Designing an antibody Fv against an Actinomycetes rhodanese-related sulfurtransferase

Target sequence: MTEATITRLLAEARRGLDRLTPADAYVAQQGGALLVDVRREDQRERFGAPPGALPIDLTILEWRLDPTSPWRLPLAVAGLRPVVFCQEGFSSSLAAARLQALGLTGATDIDGGFGAWAAAGLPVADTLPERVF

Starting heavy chain (HC) and light chain (LC), each numbered sequentially: VH: QVQLVQSGSELKKPGASVKVSCKASEYTPTILPINWVKQAPGQGFEWMGWIIIKTGKPTYAQGFTGRFVFSLDTSVSTAYLQISSLKAEDTATYYCANWLSYKKSYWGQGTTVTVSS VL: DVVMTQTPPSLPVNPGEPASISCRSSQSVTTSSGNSYLHWYLQKPGQSPQLLIYKASNRYSGVPDRFSGSGSGTDFTLKISWVEAEDVGVYFCSQSLLLPYTFGGGTKLEIK

In silico complex, binder last:
Amino acid sequence: MTEATITRLLAEARRGLDRLTPADAYVAQQGGALLVDVRREDQRERFGAPPGALPIDLTILEWRLDPTSPWRLPLAVAGLRPVVFCQEGFSSSLAAARLQALGLTGATDIDGGFGAWAAAGLPVADTLPERVF
Amino acid sequence: QVQLVQSGSELKKPGASVKVSCKASEYTPTILPINWVKQAPGQGFEWMGWIIIKTGKPTYAQGFTGRFVFSLDTSVSTAYLQISSLKAEDTATYYCANWLSYKKSYWGQGTTVTVSS
Amino acid sequence: DVVMTQTPPSLPVNPGEPASISCRSSQSVTTSSGNSYLHWYLQKPGQSPQLLIYKASNRYSGVPDRFSGSGSGTDFTLKISWVEAEDVGVYFCSQSLLLPYTFGGGTKLEIK
């Protein structure tokens, strides 16, 4: 049986990540880590979001968070700890690995994504934050 | 190296209050909360909740939302657990621990609170 | 709350023999990515608990390789391939996926 290439690449990306449970991510956020929501806008509208999470489109993520990028957000400084999440915790692992490759060595993602966050009974806001373009 | 030293054991009557201290030796990792855990005699552990060191924000497990208060005095690197209106069922050893989930853990030696008439 | 049920509650063992401890959770503690947030602690007499196995099967730093963990979903096992006198104490499973964190009732390992 042949393993799908994306499954192997995901496993490789995750080997470098100190992935967080939803509760771990909540504590990290309280300690200054940045929750980064890479879900589609319709998912945020439908399911809500963790309070204080910053939505950034996956297509621009690296440019906005790379501390050396001329397009960086003001908060994108050396030492930033992005905690990326998607709905189920797959694409966020790939994104977190790319952010580590940029030099954000504290970057990681939420195991199980927003789905696991909500199931854990952690705070969910139904107010949509302004998207980063 | 973090070392957590808790205050000594206490014998209390029902209705009294107790304040357990948990002092860190030098540095406390601020990215890890201070957890409080109850171990009743001969029993397993009950997670009571945690307090975030950087913000002082407590979170309590549902069974510990009333008579239990977590606090910090960062000037002396000390966390506190206060239990008011003590009941016989509060008889236990209480641990403070600087850990998150399964990662890096520093546990205090435990403080036994005995509530009897 | 996730209820963690350990068996047996007491486990007398001769030195040099294997030991096996079971932990069952009332809800899955395994995420969609396959990580099981089920951990094993040892509390030696008069001591605070110490981590042995994290995420079902990973030995913590400094833990002898005679300790191993397995399982997923709701059913987990801790095995000691060869019991030594220093292994005496109470073993607890715990889960850290859902709040509140919860612990098993413990298994007391004793030398016969």
């Amino acid at each position: 049986m042949t393993e799908a290439t994306i499954t192997r690449l995901l496993a490789e990306a995750r080997r470098g990540l100190d992935r967080l449970t939803p509760a771990d991510a909540y504590v990290a956020q309280q300690g200054g880590a940045l929750l980064v929501d890479v879900r589609r806008e319709d998912q945020r509208e439908r399911f809500g979001a963790p309070p204080g999470a910053l939505p950034i489109d996956l297509t621009i993520l690296e440019w906005r968070l790379d501390p050396t990028s001329p397009w960086r957000l003001p908060l994108a400084v050396a030492g930033l700890r992005p905690v990326v999440f998607c709905q189920e915790g797959f694409s966020s692992s790939l994104a977190a690995a790319r952010l580590q490759a940029l030099g954000l060595t504290g970057a990681t993602d939420i195991d199980g994504g927003f789905g696991a966050w909500a199931a854990a009974g952690l705070p969910v806001a139904d107010t949509l934050p302004e998207r980063v373009f | 190296q973090v070392q957590l030293v808790q205050s000594g054991s206490e014998l209390k009557k029902p209705g009294a209050s107790v304040k357990v201290s948990c002092k860190a030796s030098e540095y406390t990792p601020t990215i890890l909360p201070i957890n409080w855990v109850k171990q009743a005699p001969g029993q397993g552990f009950e997670w009571m909740g945690w307090i975030i060191i950087k913000t002082g924000k407590p979170t309590y497990a549902q069974g510990f939302t009333g008579r239990f208060v977590f606090s910090l005095d960062t000037s002396v690197s000390t966390a506190y657990l206060q239990i008011s209106s003590l009941k016989a069922e509060d008889t236990a050893t209480y641990y403070c621990a600087n850990w998150l989930s399964y990662k890096k853990s520093y546990w205090g030696q435990g403080t036994t609170v005995t509530v009897s008439s | 709350d996730v209820v963690m049920t350990q068996t047996p509650p007491s486990l007398p063992v001769n030195p040099g023999e294997p030991a096996s401890i079971s932990c069952r959770s009332s809800q899955s503690v395994t995420t969609s990515s396959g990580n099981s947030y089920l951990h094993w602690y040892l509390q030696k007499p008069g001591q605070s608990p110490q981590l042995l196995i994290y995420k079902a099967s990973n030995r913590y730093s400094g833990v002898p390789d005679r300790f191993s963990g397995s399982g997923s979903g709701t059913d987990f096992t801790l095995k000691i391939s060869w019991v030594e006198a220093e292994d005496v104490g109470v073993y607890f499973c715990s889960q850290s996926l859902l709040l509140p964190y919860t612990f098993g009732g413990g298994t007391k390992l004793e030398i016969k």

All structures and binding effects here are inferred by computation rather than observed.

We begin with LC S33T/Y37F. Carrying it, the binder is predicted to interact far more weakly than the template, our best design so far. LC S33 and Y37 both hydrogen-bond to the target's D111, and S33 also to its R19. The variant has no reliable placement. Phenylalanine lacks tyrosine's hydroxyl, a plausible cost, though threonine's extra methyl may also matter.

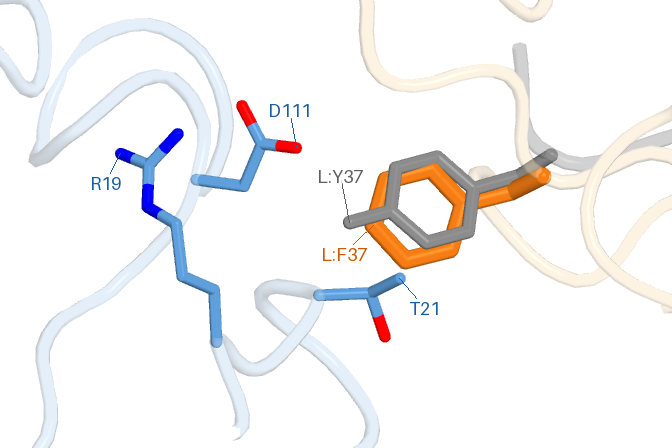
LC Y37F overlaid on the earlier pose near target R19, T21 and D111, with old side chains gray, new ones orange and target residues blue. Each close-up shows one of several predicted models, with close polar atoms joined by dashes; the discussion ignores those that don't recur across predictions.

Next, our model suggests that HC I52F greatly hinders recognition of the target. The isoleucine, in CDR-H2, rests against the target's V27 and Q30. With phenylalanine no convincing complex emerges, so perhaps the ring is hard to accommodate in these surroundings.

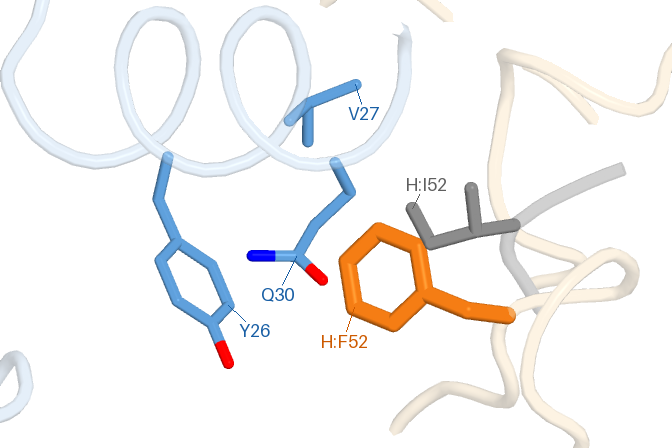
HC I52F beside target Y26, V27 and Q30.

The LC S32D/N35D variant is predicted to bind less strongly than the template. LC S32 hydrogen-bonds to the backbone of target E88 and touches F90, while LC N35 hydrogen-bonds to target D111. The new arrangement is uncertain, but carboxylates this near acidic residues would likely be repelled.

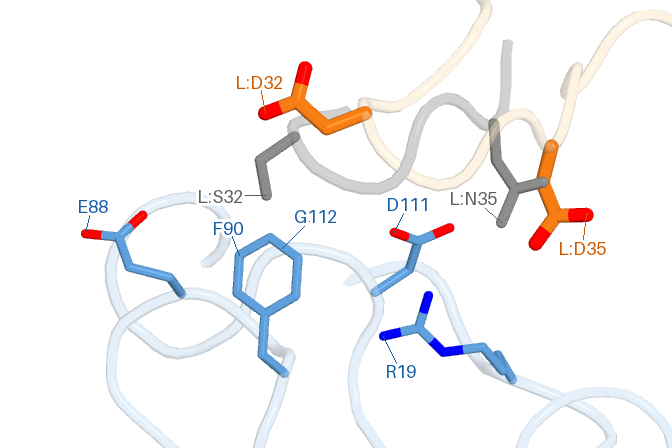
LC S32D/N35D with target R19, E88, F90 and D111.

In the prediction, HC P33L/LC S33D appears to impair binding severely, and leaves the docking unresolved. Leucine adds bulk where the proline meets target V27. Aspartate might suit the serine's partner R19, but would also face the target's acidic D111. Either substitution could be responsible.

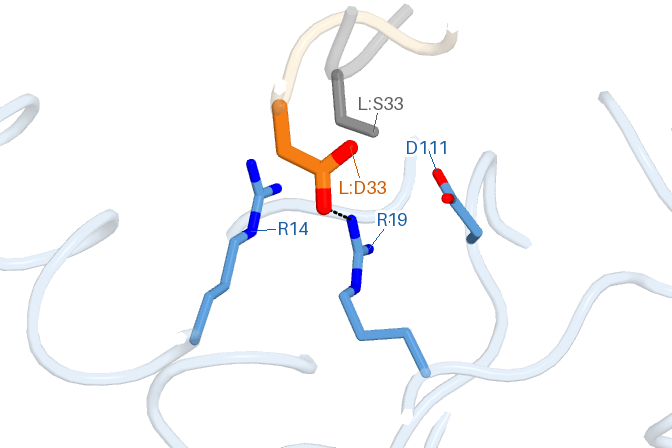
LC S33D near target R14, R19 and D111.

Carrying HC L100N, the binder forms a stronger predicted interaction than the template. The CDR-H3 leucine lies against target D24 and V27, whereas asparagine only grazes D24. The gain seems to come next door: HC S101 now hydrogen-bonds to target T21 and, through its backbone, to D24. A polar residue may let the loop settle better beside that aspartate. This becomes the template.

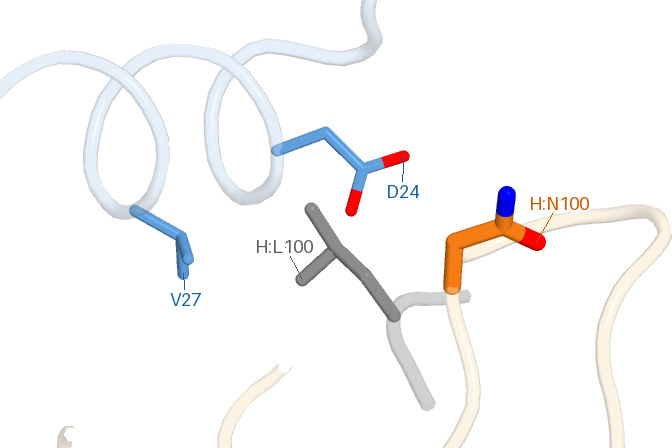
HC L100N with target D24 and V27.

Our model suggests that LC S32R strongly hinders recognition. You might expect arginine to pair with target E88, but the serine bonds to that residue's backbone, close against F90. The variant cannot be placed with confidence; a long side chain may simply not fit.

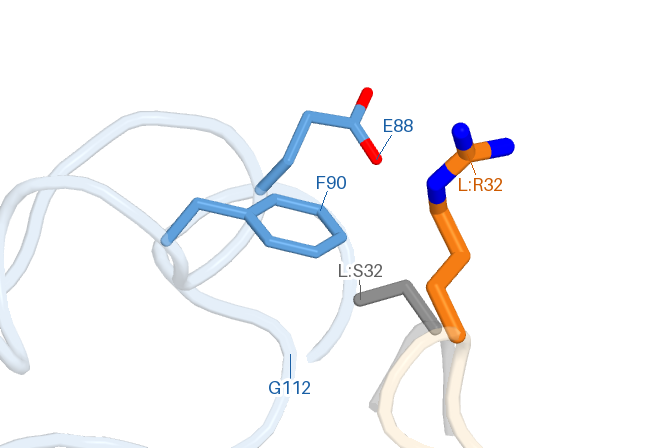
LC S32R overlaid on the earlier pose near target E88, F90 and G112.

The LC L99F/Y101S variant is expected to bind much less strongly than the template. In CDR-L3, L99 makes a backbone-to-backbone hydrogen bond with target A120 and leans on L122, while LC Y101 covers target A23. No dependable arrangement remains. Enlarging one side chain and shrinking the other probably spoils a close nonpolar fit.

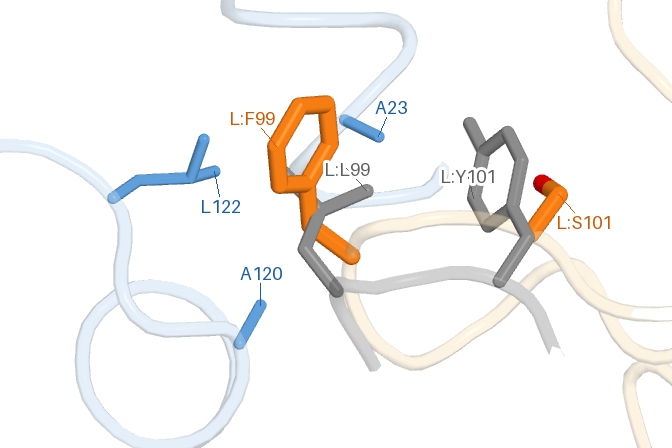
LC L99F/Y101S with target A23, A120 and L122.

HC T55H/LC L97D appears to impair predicted binding badly, with no trustworthy complex. HC T55 only brushes target Q30, and LC L97 only brushes target P22 and A120. Such light contacts hardly explain the result, although a charge beside nonpolar residues could be costly.

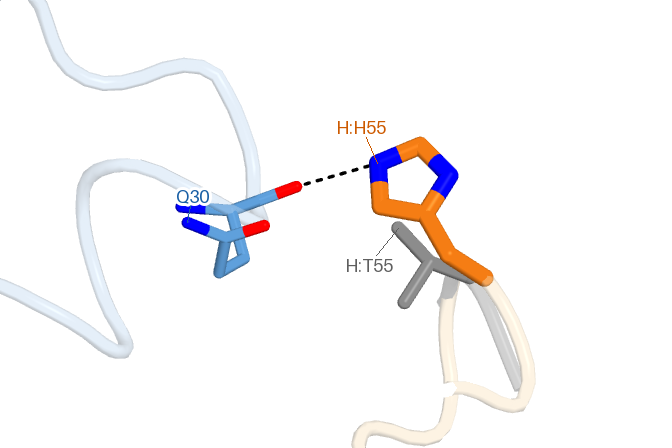
HC T55H beside target Q30.

With HC K57Q/N100G, the modelled interaction is weaker than the template's. Both positions keep their faint contacts, HC 57 with target Y26 and Q30, and HC 100 with target D24. The losses lie elsewhere: HC W50 leaves target Y26, HC S101 loses its hydrogen bond to T21, and LC L99 leaves L122. Glycine may loosen CDR-H3, but we cannot separate the substitutions.

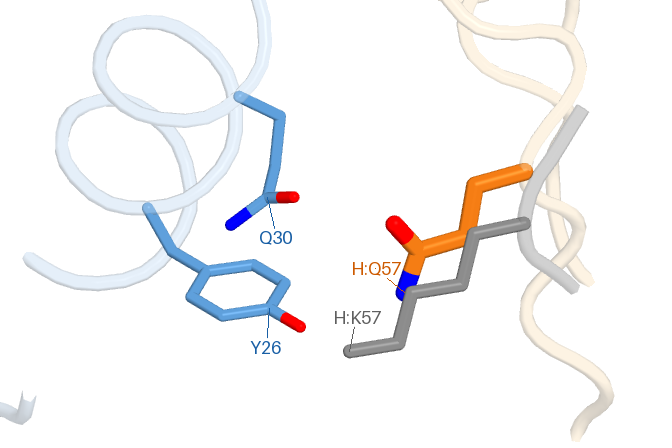
HC K57Q near target Y26 and Q30.

Our model suggests that HC P33A/Y102L enhances recognition. Alanine keeps only a trace of the proline's contact with target V27, and leucine gives up the tyrosine's hydrogen bond to target D18. HC S101 also lets go of T21 and D24. In exchange, HC L32 settles against target V27 and LC L99 against A23. Better nonpolar packing may outweigh the lost hydrogen bonds. The pair joins the template.

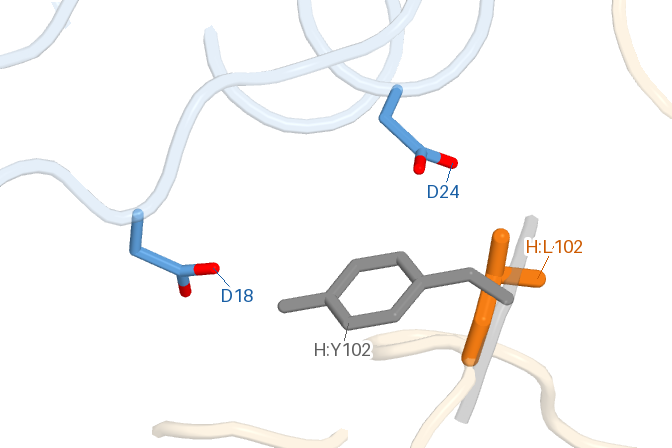
HC Y102L with target D18 and D24.

The HC I52F/LC L98V variant is predicted to bind more strongly than the template. Phenylalanine keeps the isoleucine's contacts with target V27 and Q30 and adds Y26, while valine retains target A120 but loses A119. Remember that HC I52F alone fared very poorly in the starting design. Perhaps the smaller HC A33, which also borders V27, leaves it room, or perhaps LC V98 or the altered CDR-H3 shifts the fit. We carry both substitutions forward.

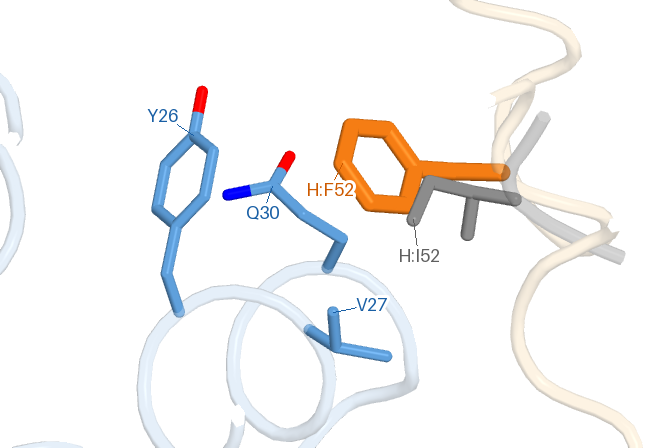
HC I52F against target Y26, V27 and Q30.

As modelled, HC K57I appears to impair binding sharply, leaving no credible placement. The lysine only skims target Y26, so the contacts offer little explanation. This CDR-H2 position may prefer a flexible, charged side chain.

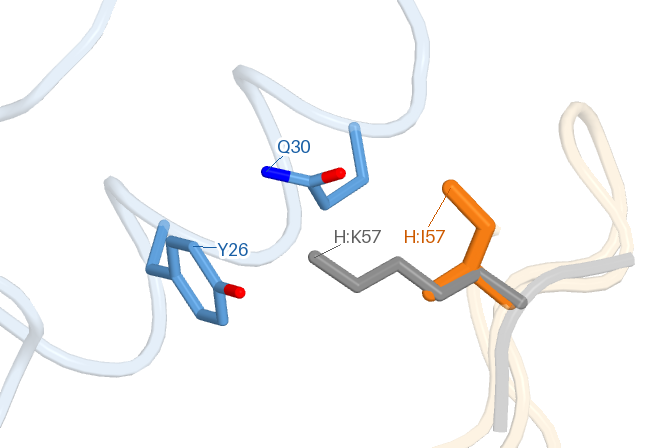
HC K57I overlaid on the earlier pose near target Y26 and Q30.

Carrying HC A33T/LC V98I, the binder is expected to interact far more weakly than the template. HC A33 sits at the edge of target V27, and LC V98 rests on target A120. Both substitutions add a little bulk, and the docking becomes uncertain, suggesting that at least one site has little room to spare.

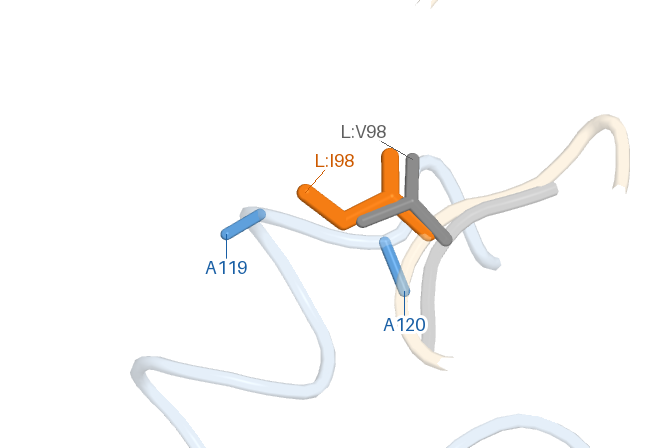
LC V98I beside target A119 and A120.

Our model suggests that LC L97F/L99S greatly hinders recognition, and gives no clear pose. Serine could in principle keep the backbone bond from LC L99 to target A120, but would offer little nonpolar surface to L122. Phenylalanine at LC 97 might also crowd target P22 and A120.

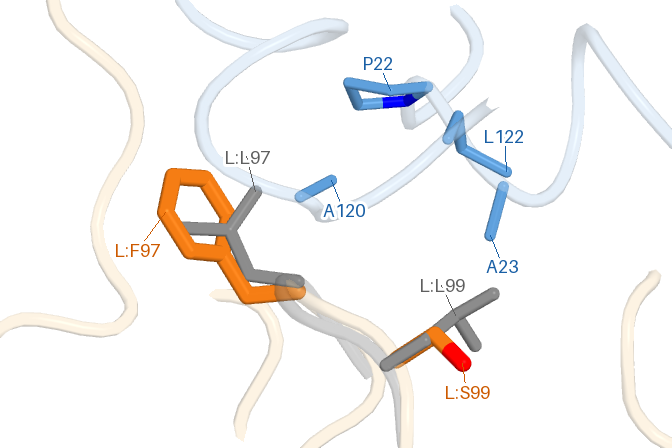
LC L97F/L99S overlaid on the earlier pose near target P22, A23, A120 and L122.

The HC K57Y/LC N35L variant is computed to bind far less strongly than the template, again without a settled pose. Leucine cannot reproduce the asparagine's hydrogen bond to target D111, and tyrosine replaces the lysine near target Y26, where isoleucine also fared poorly. Both may contribute.

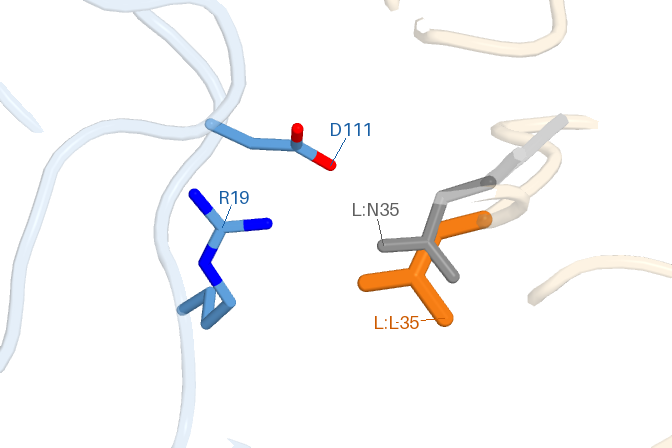
LC N35L near target R19 and D111.

The best design overall carries HC P33A/I52F/L100N/Y102L and LC L98V. It has a confidently modelled interface and is predicted to bind far better than the starting design.

Its sequences are: VH: QVQLVQSGSELKKPGASVKVSCKASEYTPTILAINWVKQAPGQGFEWMGWIFIKTGKPTYAQGFTGRFVFSLDTSVSTAYLQISSLKAEDTATYYCANWNSLKKSYWGQGTTVTVSS VL: DVVMTQTPPSLPVNPGEPASISCRSSQSVTTSSGNSYLHWYLQKPGQSPQLLIYKASNRYSGVPDRFSGSGSGTDFTLKISWVEAEDVGVYFCSQSLVLPYTFGGGTKLEIK

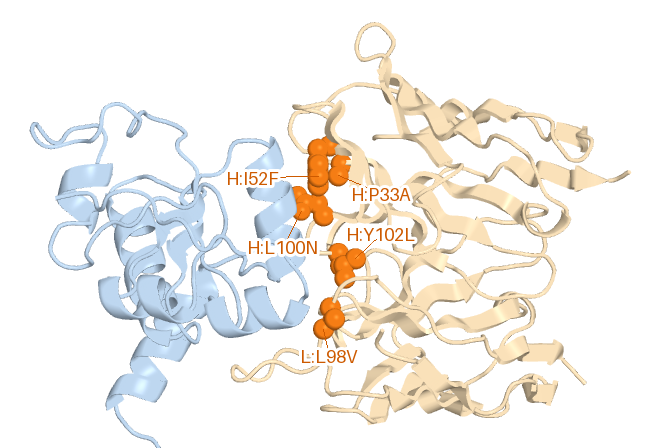
The whole final complex, with the target pale blue, the binder pale orange and side chains that differ from the start as orange spheres.

So what does this target want? Around its D111 and R19, the predictions favor neutral hydrogen-bond donors: LC T31, S33, N35 and Y37. Avoid removing those donors or adding acids nearby, and keep LC 32 small and uncharged.

Over the target helix bearing Y26, V27 and Q30, they favor nonpolar and aromatic side chains: HC L32, W50 and F52, with HC K54 reaching target G31. The phenylalanine depends on context, and is favored here alongside a small HC A33 and LC V98. Near target D24, asparagine is preferred to leucine at HC 100.

At target A120, L122 and A23, the predictions favor closely fitted LC V98, L99 and Y101, with the backbone hydrogen bond from L99 intact. Be wary of resizing these, and of replacing HC K57 or LC L97, however light their contacts look.